# Designing a minibinder for cobalt-precorrin-2 C(20)-methyltransferase

The target is cobalt-precorrin-2 C(20)-methyltransferase from Eubacteriales.

Target sequence: MRGKIYGIGVGPGDPELMTLKAVRLIREADVIAIPGKDRESCTAYQIASGAVPEIKDKEIIPVVFPMTKNETVLRESHEAAVQSLTALMDQGKTIAFLTLGDVTIYSTYGYVHQKLLSLGYESILVNGVPSFCAAAAKLGISLGEKAEAIHILPGSYPVADGLELPGTKILMKSGKKIGDVKRELMERELPAWMVENCGMDGERLFESASEIAEDAGYYSLIIAKDREEQ

Starting binder: GRRPSSDRVDFLEDYFTGKLDPAYYAEETVGQYLKNPDFLIEAIEDLIRERDLSDEEREELEEMIEKLKSGELDPDELENELADFFSR

A model of the two together, with the target as the first chain:
């Protein structure tokens, strides 16, 4: 009898933001799959271990996705990842696959999920708190009010085009583009906030475009709103 | 002929020039690699091998590697030095 797999969002940092369902399924799983080479450097694992200390006693399988633009290597890597998971599931094991934030938002589990379903395996998505929701709460702001649109933009999205969109613009993973983003925000006089390392060590909050630190690291998130008119 | 860049060099260049595309780079592994001295050493070694560097540039990168190996430089400090290198 085949096992099943749960793709589980563990939230953005704070272990108290894990869902009760995520905690239960991690406790019940036979195997914990982590994205990356080892648990010590895996953010999703560290978050889960803060809420589920017994996770350390579970069998861990690393699922490594190569960092490459080579489409053939990516496809082969995804196939290898699926094969390692299906081998365990064919043994009747239940797997909890950990992912940062919410599993439905820019998660590599999405590829694994679709492939597993196409092969006739049971794969179930389990939500987590998205990073931008946690960031907004830390800043004490609303992401959207009334008819205000909310745009969730990946780090590769063109900054100028993104800032033209009406409503709230969430710029994920701005990284080394922060200087350009800051300049554009200031030129357009947009209300803006930034959170670096939300809920993690090294958390920094910035409440205006001019305050944004240009040396922020990979886990930075910028929220911009329309210019206020009176 | 033009030689294709290694994956580690492509990652460094994409990251430091603001071109990192999440379609190709899993978020959680990016964070792990940026904190991993062994990965960073290998990436800089690939950079030295693959780029036409001046003697000064080569010596600078080789010094970064030695400091990483000795613990005189941690990954966060290295990121600042590499950012400076890629800004040229």
């Amino acid at each position: 009898m085949r096992g099943k797999i749960y793709g589980i969002g563990v939230g953005p940092g704070d272990p108290e933001l894990m869902t009760l369902k995520a905690v239960r399924l991690i406790r019940e799983a036979d195997v914990i799959a982590i994205p990356g080479k080892d648990r010590e450097s895996c953010t999703a694992y560290q978050i889960a271990s803060g809420a589920v200390p017994e996770i350390k006693d579970k069998e861990i399988i690393p699922v490594v996705f190569p960092m490459t633009k080579n489409e053939t290597v990516l496809r082969e890597s995804h196939e290898a990842a699926v094969q390692s998971l299906t081998a365990l599931m064919d043994q009747g094991k239940t797997i909890a696959f950990l992912t940062l934030g919410d599993v439905t938002i820019y998660s590599t589990y999405g590829y694994v999920h679709q492939k597993l379903l196409s092969l006739g395996y049971e794969s179930i998505l389990v939500n987590g708190v998205p990073s931008f929701c946690a960031a907004a709460a830390k800043l004490g702001i609303s992401l959207g009010e009334k008819a205000e649109a909310i745009h969730i933009l990946p780090g590769s999205y063109p900054v100028a085009d993104g800032l033209e969109l009406p409503g709230t613009k969430i710029l994920m993973k701005s990284g080394k583009k922060i200087g350009d983003v800051k300049r554009e925000l200031m030129e357009r006089e947009l209300p803006a906030w930034m959170v670096e390392n939300c809920g993690m060590d090294g958390e920094r909050l910035f409440e205006s475009a001019s305050e944004i630190a240009e040396d922020a690291g990979y886990y930075s998130l910028i929220i911009a709103k329309d210019r206020e008119e009176q | 002929g033009r030689r294709p860049s290694s994956d580690r060099v492509d990652f460094l260049e994409d990251y430091f020039t603001g071109k990192l595309d999440p379609a190709y780079y899993a978020e959680e592994t990016v964070g792990q690699y940026l904190k991993n001295p062994d990965f960073l050493i290998e990436a800089i070694e690939d950079l030295i091998r693959e780029r036409d560097l001046s003697d000064e540039e080569r010596e600078e990168l080789e010094e970064m590697i030695e400091k990483l190996k000795s613990g005189e430089l941690d990954p966060d400090e290295l990121e600042n030095e590499l950012a400076d290198f890629f800004s040229r």

Every structure and binding outcome here is a computer prediction, not a measurement.

## The second helix and nearby loop

With glutamate in place of the binder's Tyr24 and serine in place of Gln32, is the variant predicted to bind worse than its parent, the best design so far? Yes, far worse. Tyr24 rests against the target's Lys69 and Leu74, while Gln32 hydrogen-bonds to the backbone of target Pro35 and touches Ser41 and Cys42. The smaller replacements may not reach these partners, but the variant cannot be placed reliably.

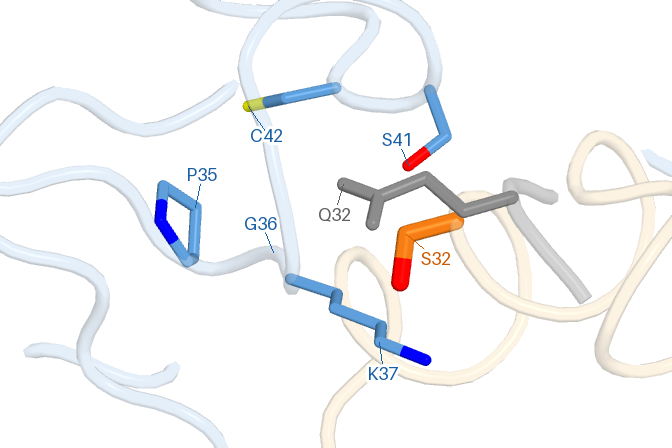
Serine in place of Gln32 near target Pro35, Ser41 and Cys42, with the old side chain gray, the new one orange and target residues blue. Only one of the repeated predictions is pictured each time, with dashes for its possible hydrogen bonds; the text goes by what most predictions agree on, which may be fewer bonds.

Does isoleucine in place of Glu28, with valine in place of Gly31, raise, lower or preserve predicted binding? It lowers it sharply, leaving no trustworthy model of the complex. Isoleucine's side chain cannot hydrogen-bond as Glu28 does to the backbone of target Leu100, and branched valine may crowd the target's Tyr218 and Tyr219, which glycine only grazes.

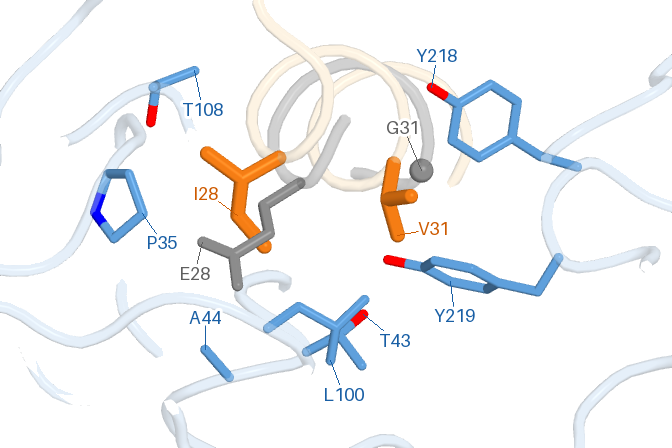
Isoleucine in place of Glu28 and valine in place of Gly31, near target Pro35, Leu100, Tyr218 and Tyr219.

Is predicted binding lost with serine in place of Gly31 and glutamate in place of Tyr33? No, much is gained, and this variant becomes the parent. Ser31 nestles against target Tyr218 and Tyr219, hydrogen-bonding to the latter. Glu33 keeps the contact with target Met67 and adds a salt bridge to Lys37. The binder's Thr29 also gains a hydrogen bond to the backbone of target Phe65. Either substitution, or both, could be responsible.

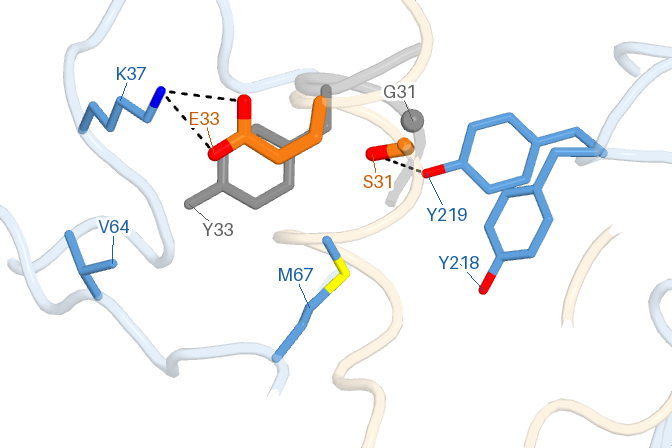
Serine in place of Gly31 and glutamate in place of Tyr33, with target Lys37, Met67, Tyr218 and Tyr219.

How do tyrosine in place of Gly18 and histidine in place of Tyr24 affect predicted binding? Very negatively. Tyr18 makes new contacts with the target's Lys176 and Lys177. His24 keeps the hydrogen bond that Tyr24 now makes to target Glu71, but lets go of Leu74. That loss, or strain from replacing a flexible loop glycine, may outweigh the additions.

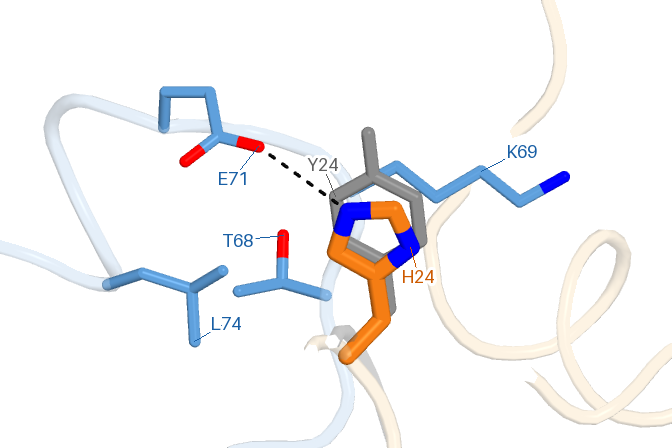
Histidine in place of Tyr24, beside target Thr68, Lys69, Glu71 and Leu74.

Is a variant with phenylalanine in place of Tyr24 and tyrosine in place of Glu33 expected to bind worse? Yes, far worse. Phe24 still meets target Lys69 and Leu74, but loses Thr68 and has no hydroxyl for Glu71. Restoring Tyr33 gives up the salt bridge to target Lys37. Both positions keep nonpolar contacts, which suggests that the missing polar ones matter.

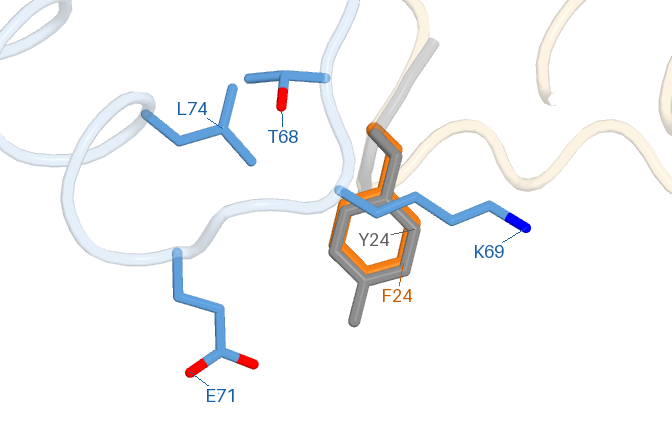
Phenylalanine in place of Tyr24, beside target Thr68, Lys69, Glu71 and Leu74.

Does predicted binding rise, fall or hold with alanine in place of Pro22 and lysine in place of Ala26? It falls. Ala22 loses proline's faint contact with target Ser156, and Lys26 retains target Phe65 but leaves Thr108. Lysine may be too long for this spot, or the loop may miss proline's stiffness.

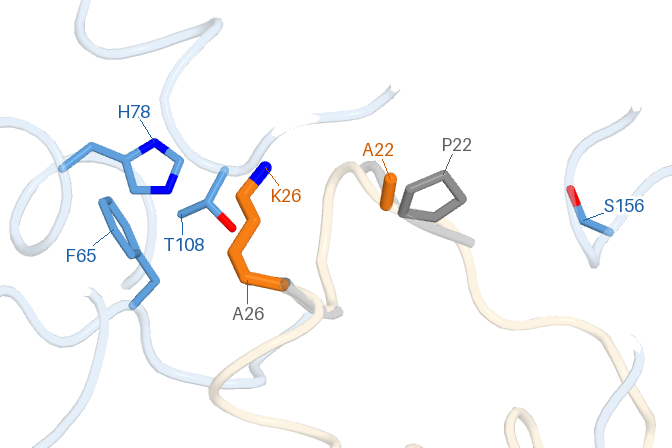
Lysine in place of Ala26 and alanine in place of Pro22, near target Phe65, Thr108 and Ser156.

## Contacts from the helices

Is modelled binding lost with histidine in place of Asp7 and glutamine in place of Phe39? Yes, it declines steeply, and no dependable binding arrangement emerges. In the parent, Asp7 hydrogen-bonds to target Thr68 and Phe39 leans on target Met67. Histidine may fit that bond poorly, and polar glutamine is a less natural partner for methionine.

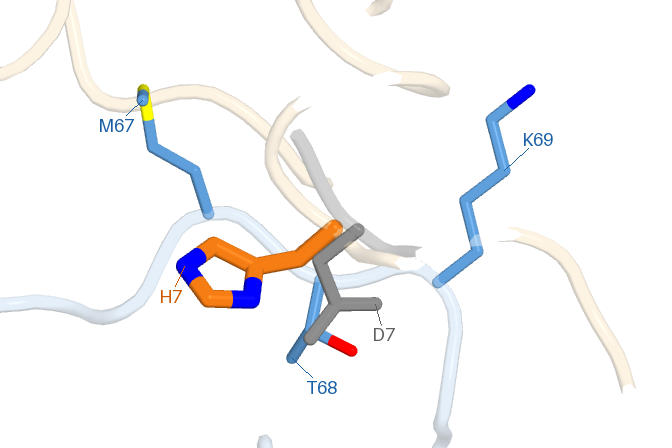
Histidine in place of Asp7, near target Met67, Thr68 and Lys69.

What is the predicted impact of lysine in place of both Gln32 and Glu79? Strongly negative. Lys32 still touches target Ser41 but loses the hydrogen bonds to the Pro35 and Lys37 backbone. Lys79 trades a salt bridge with target Lys176 for a hydrogen bond to the Ala216 backbone. Both new positive charges sit near target lysines, so repulsion is plausible.

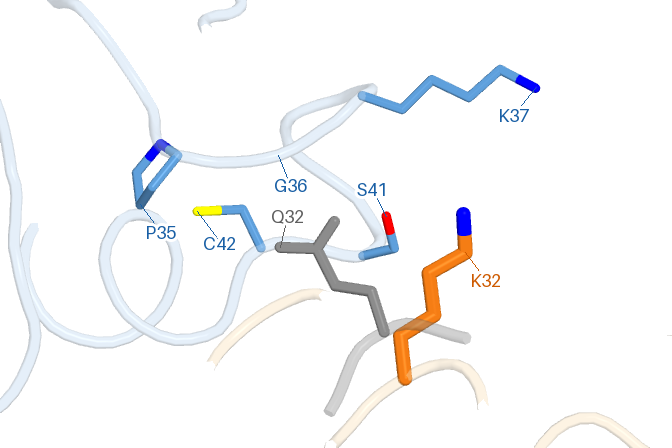
Lysine in place of Gln32, near target Pro35, Lys37 and Ser41.

Should phenylalanine in place of Tyr25 and histidine in place of Gln32 weaken modelled binding? Yes, greatly. Phe25 preserves the contacts with target Met67 and Lys69. His32 lies against target Lys37 and Ser41 without glutamine's bonds to the backbone, making it the likelier cause.

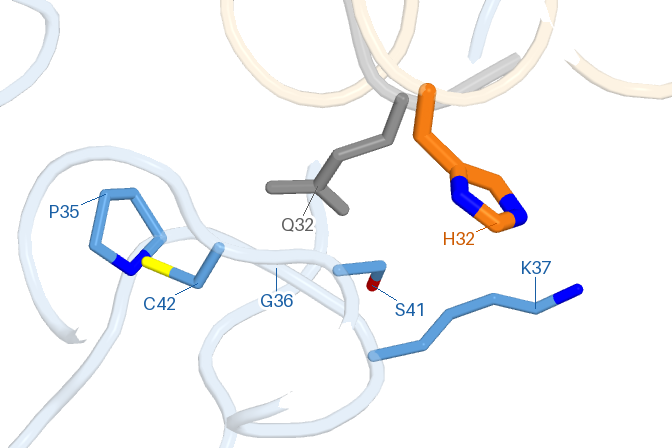
Histidine in place of Gln32, near target Pro35, Lys37 and Ser41.

Do glutamate in place of Asp14 and aspartate in place of Ser31 raise, lower or preserve expected binding? They lower it greatly. Glu14 maintains the salt bridge to target Lys69. Asp31 hydrogen-bonds to target Thr43 and Tyr219 but slips off Tyr218. Confining a charge here, close to the binder's own Glu27 and Glu28, may cost more than the extra bond repays.

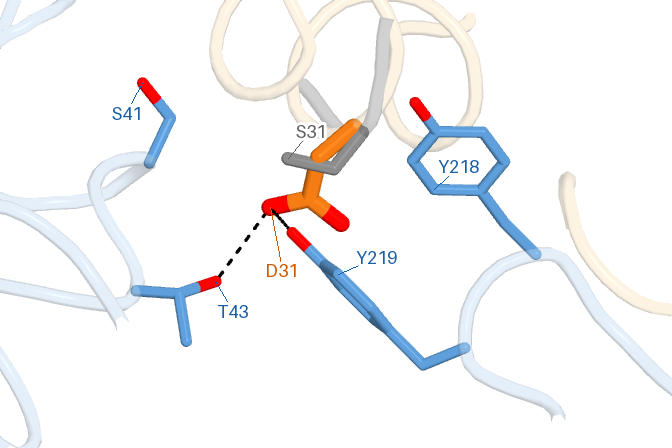
Aspartate in place of Ser31, with target Thr43, Tyr218 and Tyr219.

Is predicted binding lost with methionine in place of Leu34 and serine in place of Phe39? Yes, it drops a long way. Leu34 rests on target Tyr218 and Phe39 on target Met67, whereas neither replacement stays in touch with the target. The binder probably loses nonpolar support at both sites.

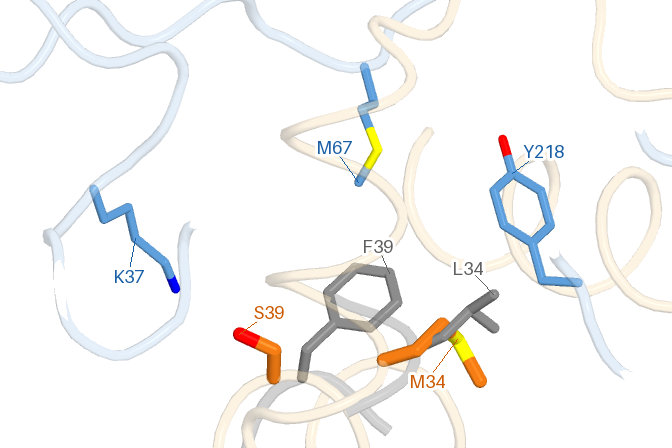
Methionine in place of Leu34 and serine in place of Phe39, near target Met67 and Tyr218.

## The loop and its flanking helices

How would you describe the modelled effect of histidine in place of Tyr24 with glutamine in place of Glu28? Negative. His24 again bonds to target Glu71 and the Thr68 backbone but misses Leu74. Gln28 touches target Pro35 and Leu100, yet lacks the hydrogen bond that this parent's Glu28 makes to Thr108. Either loss could explain the decline.

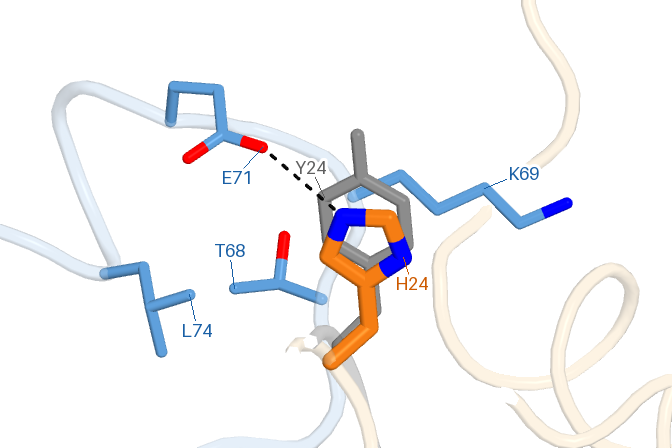
Histidine in place of Tyr24, with target Thr68, Lys69, Glu71 and Leu74.

Will glutamate in place of Tyr15 and valine in place of Phe16 make predicted binding worse? Yes, much worse. Both aromatic rings lie against target Lys176, and Tyr15 also reaches Tyr218. Glu15 touches the lysine without forming a salt bridge and loses Tyr218, while Val16 hardly makes contact. Broad rings seem to suit the lysine's long hydrocarbon stem.

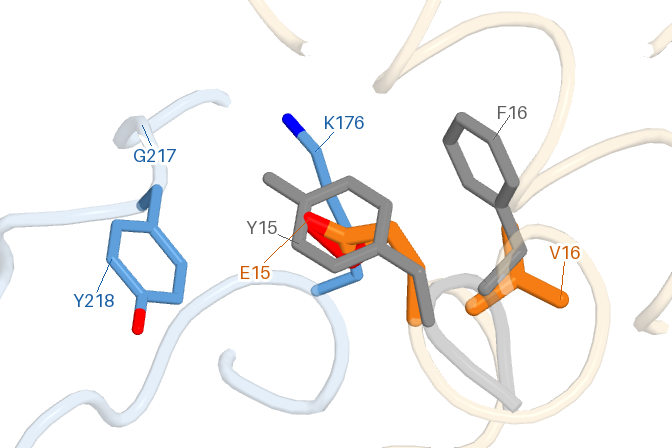
Glutamate in place of Tyr15 and valine in place of Phe16, near target Lys176 and Tyr218.

Does aspartate in place of Ala26, with threonine in place of Asp74, raise, lower or preserve predicted binding? It raises it, making this variant the parent. Asp26 keeps alanine's contacts with target Phe65 and Thr108 and adds a hydrogen bond to Thr108. The binder's Pro22 also settles against target Tyr106 and Pro154. Binder position 74 has no lasting target contact before or after, so Asp26 is the likelier contributor, though it is not tested alone.

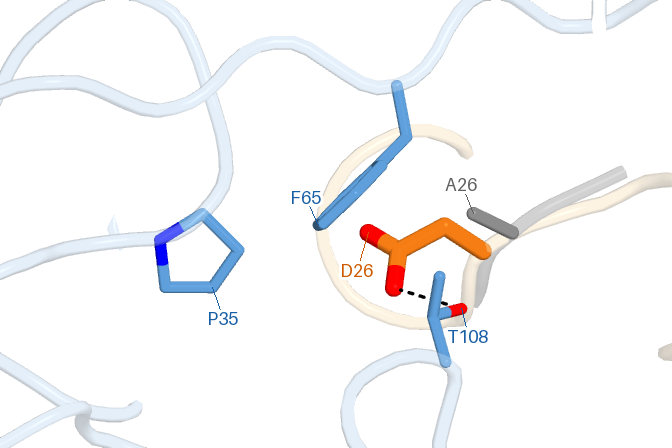
Aspartate in place of Ala26, with target Pro35, Phe65 and Thr108.

Is computed binding lost with leucine in place of Phe11 and tyrosine in place of Glu27? Yes, it declines. Leu11 still meets target Met67. Tyr27 gains a backbone hydrogen bond with target Tyr218, but gives up the Lys173 salt bridge and the packing against Leu100, Tyr218 and Tyr219. A flexible acid appears to suit this site better than a bulky ring.

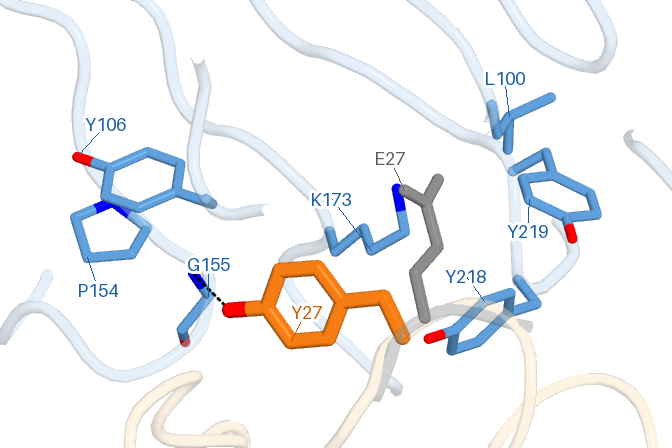
Tyrosine in place of Glu27, among target Leu100, Lys173, Tyr218 and Tyr219.

What happens to predicted binding with glutamate in place of Asp21 and leucine in place of Gln32? It suffers badly. Glu21 loses only a glancing contact with target Ser156. Leu32 stays against target Ser41, but its side chain cannot hydrogen-bond to the Pro35 backbone. Lysine and histidine miss this bond too, which points to a need for glutamine's amide.

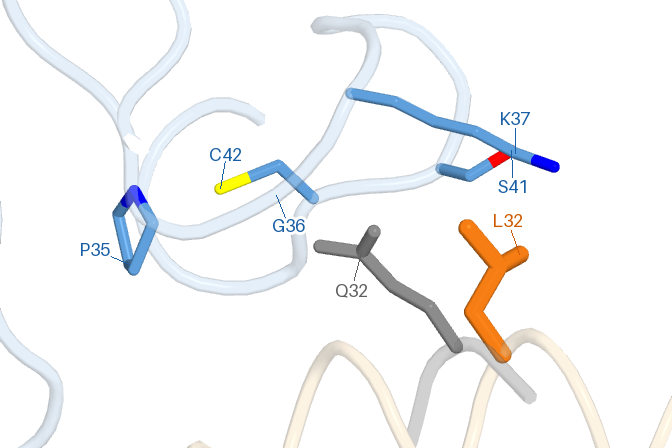
Leucine in place of Gln32, near target Pro35, Lys37 and Ser41.

## Around the target's Lys176 and Thr108

Is a variant with glutamine in place of Glu79 and aspartate in place of Asn80 expected to bind worse? No, about equally, and the parent stays. Gln79 loses the salt bridge to target Lys176, while Asp80, like asparagine, only skims target Lys176 and Asp215. The bridge seems dispensable, unless the new negative charge next door compensates.

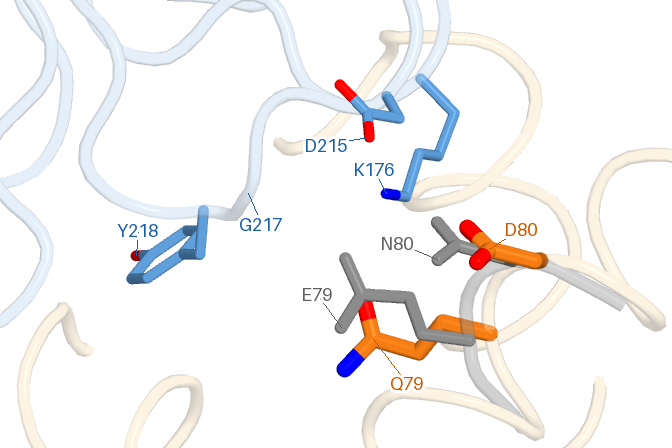
Glutamine in place of Glu79 and aspartate in place of Asn80, near target Lys176 and Asp215.

Do proline in place of Asp26 and arginine in place of Glu45 raise, lower or preserve predicted binding? They roughly preserve it, and neither is carried forward. Pro26 loses the hydrogen bond to target Thr108 but still fits against Phe65 and Thr108 and adds Met67. Position 45 has no settled target contact either way. Extra packing may make up for the missing bond.

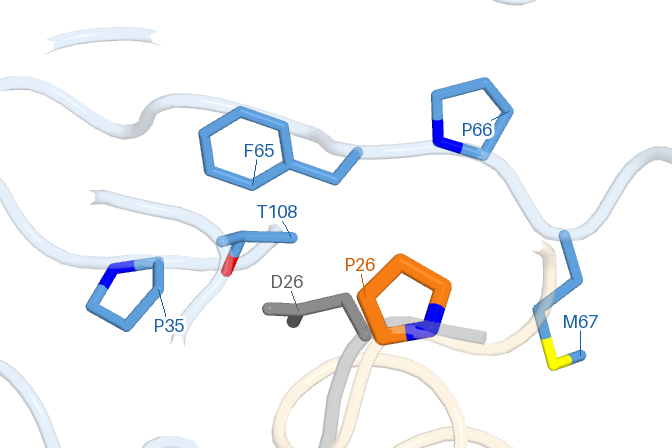
Proline in place of Asp26, with target Phe65, Met67 and Thr108.

## What the target wants from a binder

The best design carries Asp26, Ser31, Glu33 and Thr74. It has a confidently modelled interface and is predicted to bind far better than the starting binder.

Final binder: GRRPSSDRVDFLEDYFTGKLDPAYYDEETVSQELKNPDFLIEAIEDLIRERDLSDEEREELEEMIEKLKSGELTPDELENELADFFSR

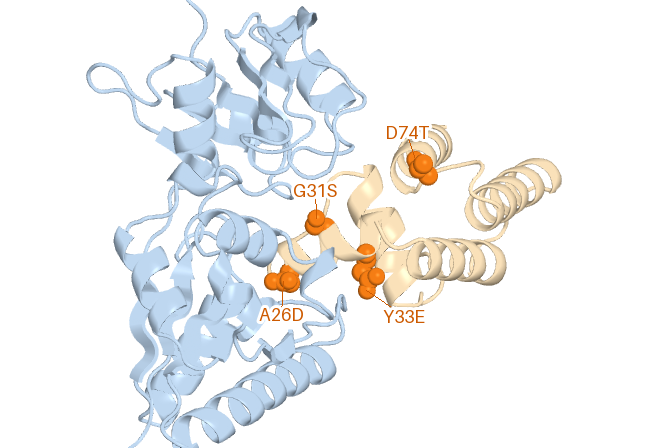
The final complex, with the target pale blue, the binder pale orange and side chains that differ from the start as orange spheres.

Because substitutions come in pairs, preferences at single positions are inferences. In the binder's second helix, the predictions favor well-placed polar side chains: Glu27 for target Lys173, Glu28 for the Thr43 and Ala44 backbone in the final model, Gln32 for the Pro35 backbone and Glu33 for Lys37. Small, neutral Ser31 suits the target's Tyr218 and Tyr219.

Around these, they favor aromatic and nonpolar support: binder Tyr15 and Phe16 on target Lys176, Leu34 on Tyr218 and Phe39 on Met67. The binder's Tyr24 offers both a ring for target Leu74 and a hydroxyl for Glu71. Position 26 takes a compact residue, aspartate or proline, against target Phe65 and Thr108, while binder positions 45, 79 and 80 appear more tolerant.

The predictions argue against replacing Tyr24 or Gln32, stripping the rings from positions 15, 16 and 39, putting valine or aspartate at 31, or bringing positive charges near the target's lysines.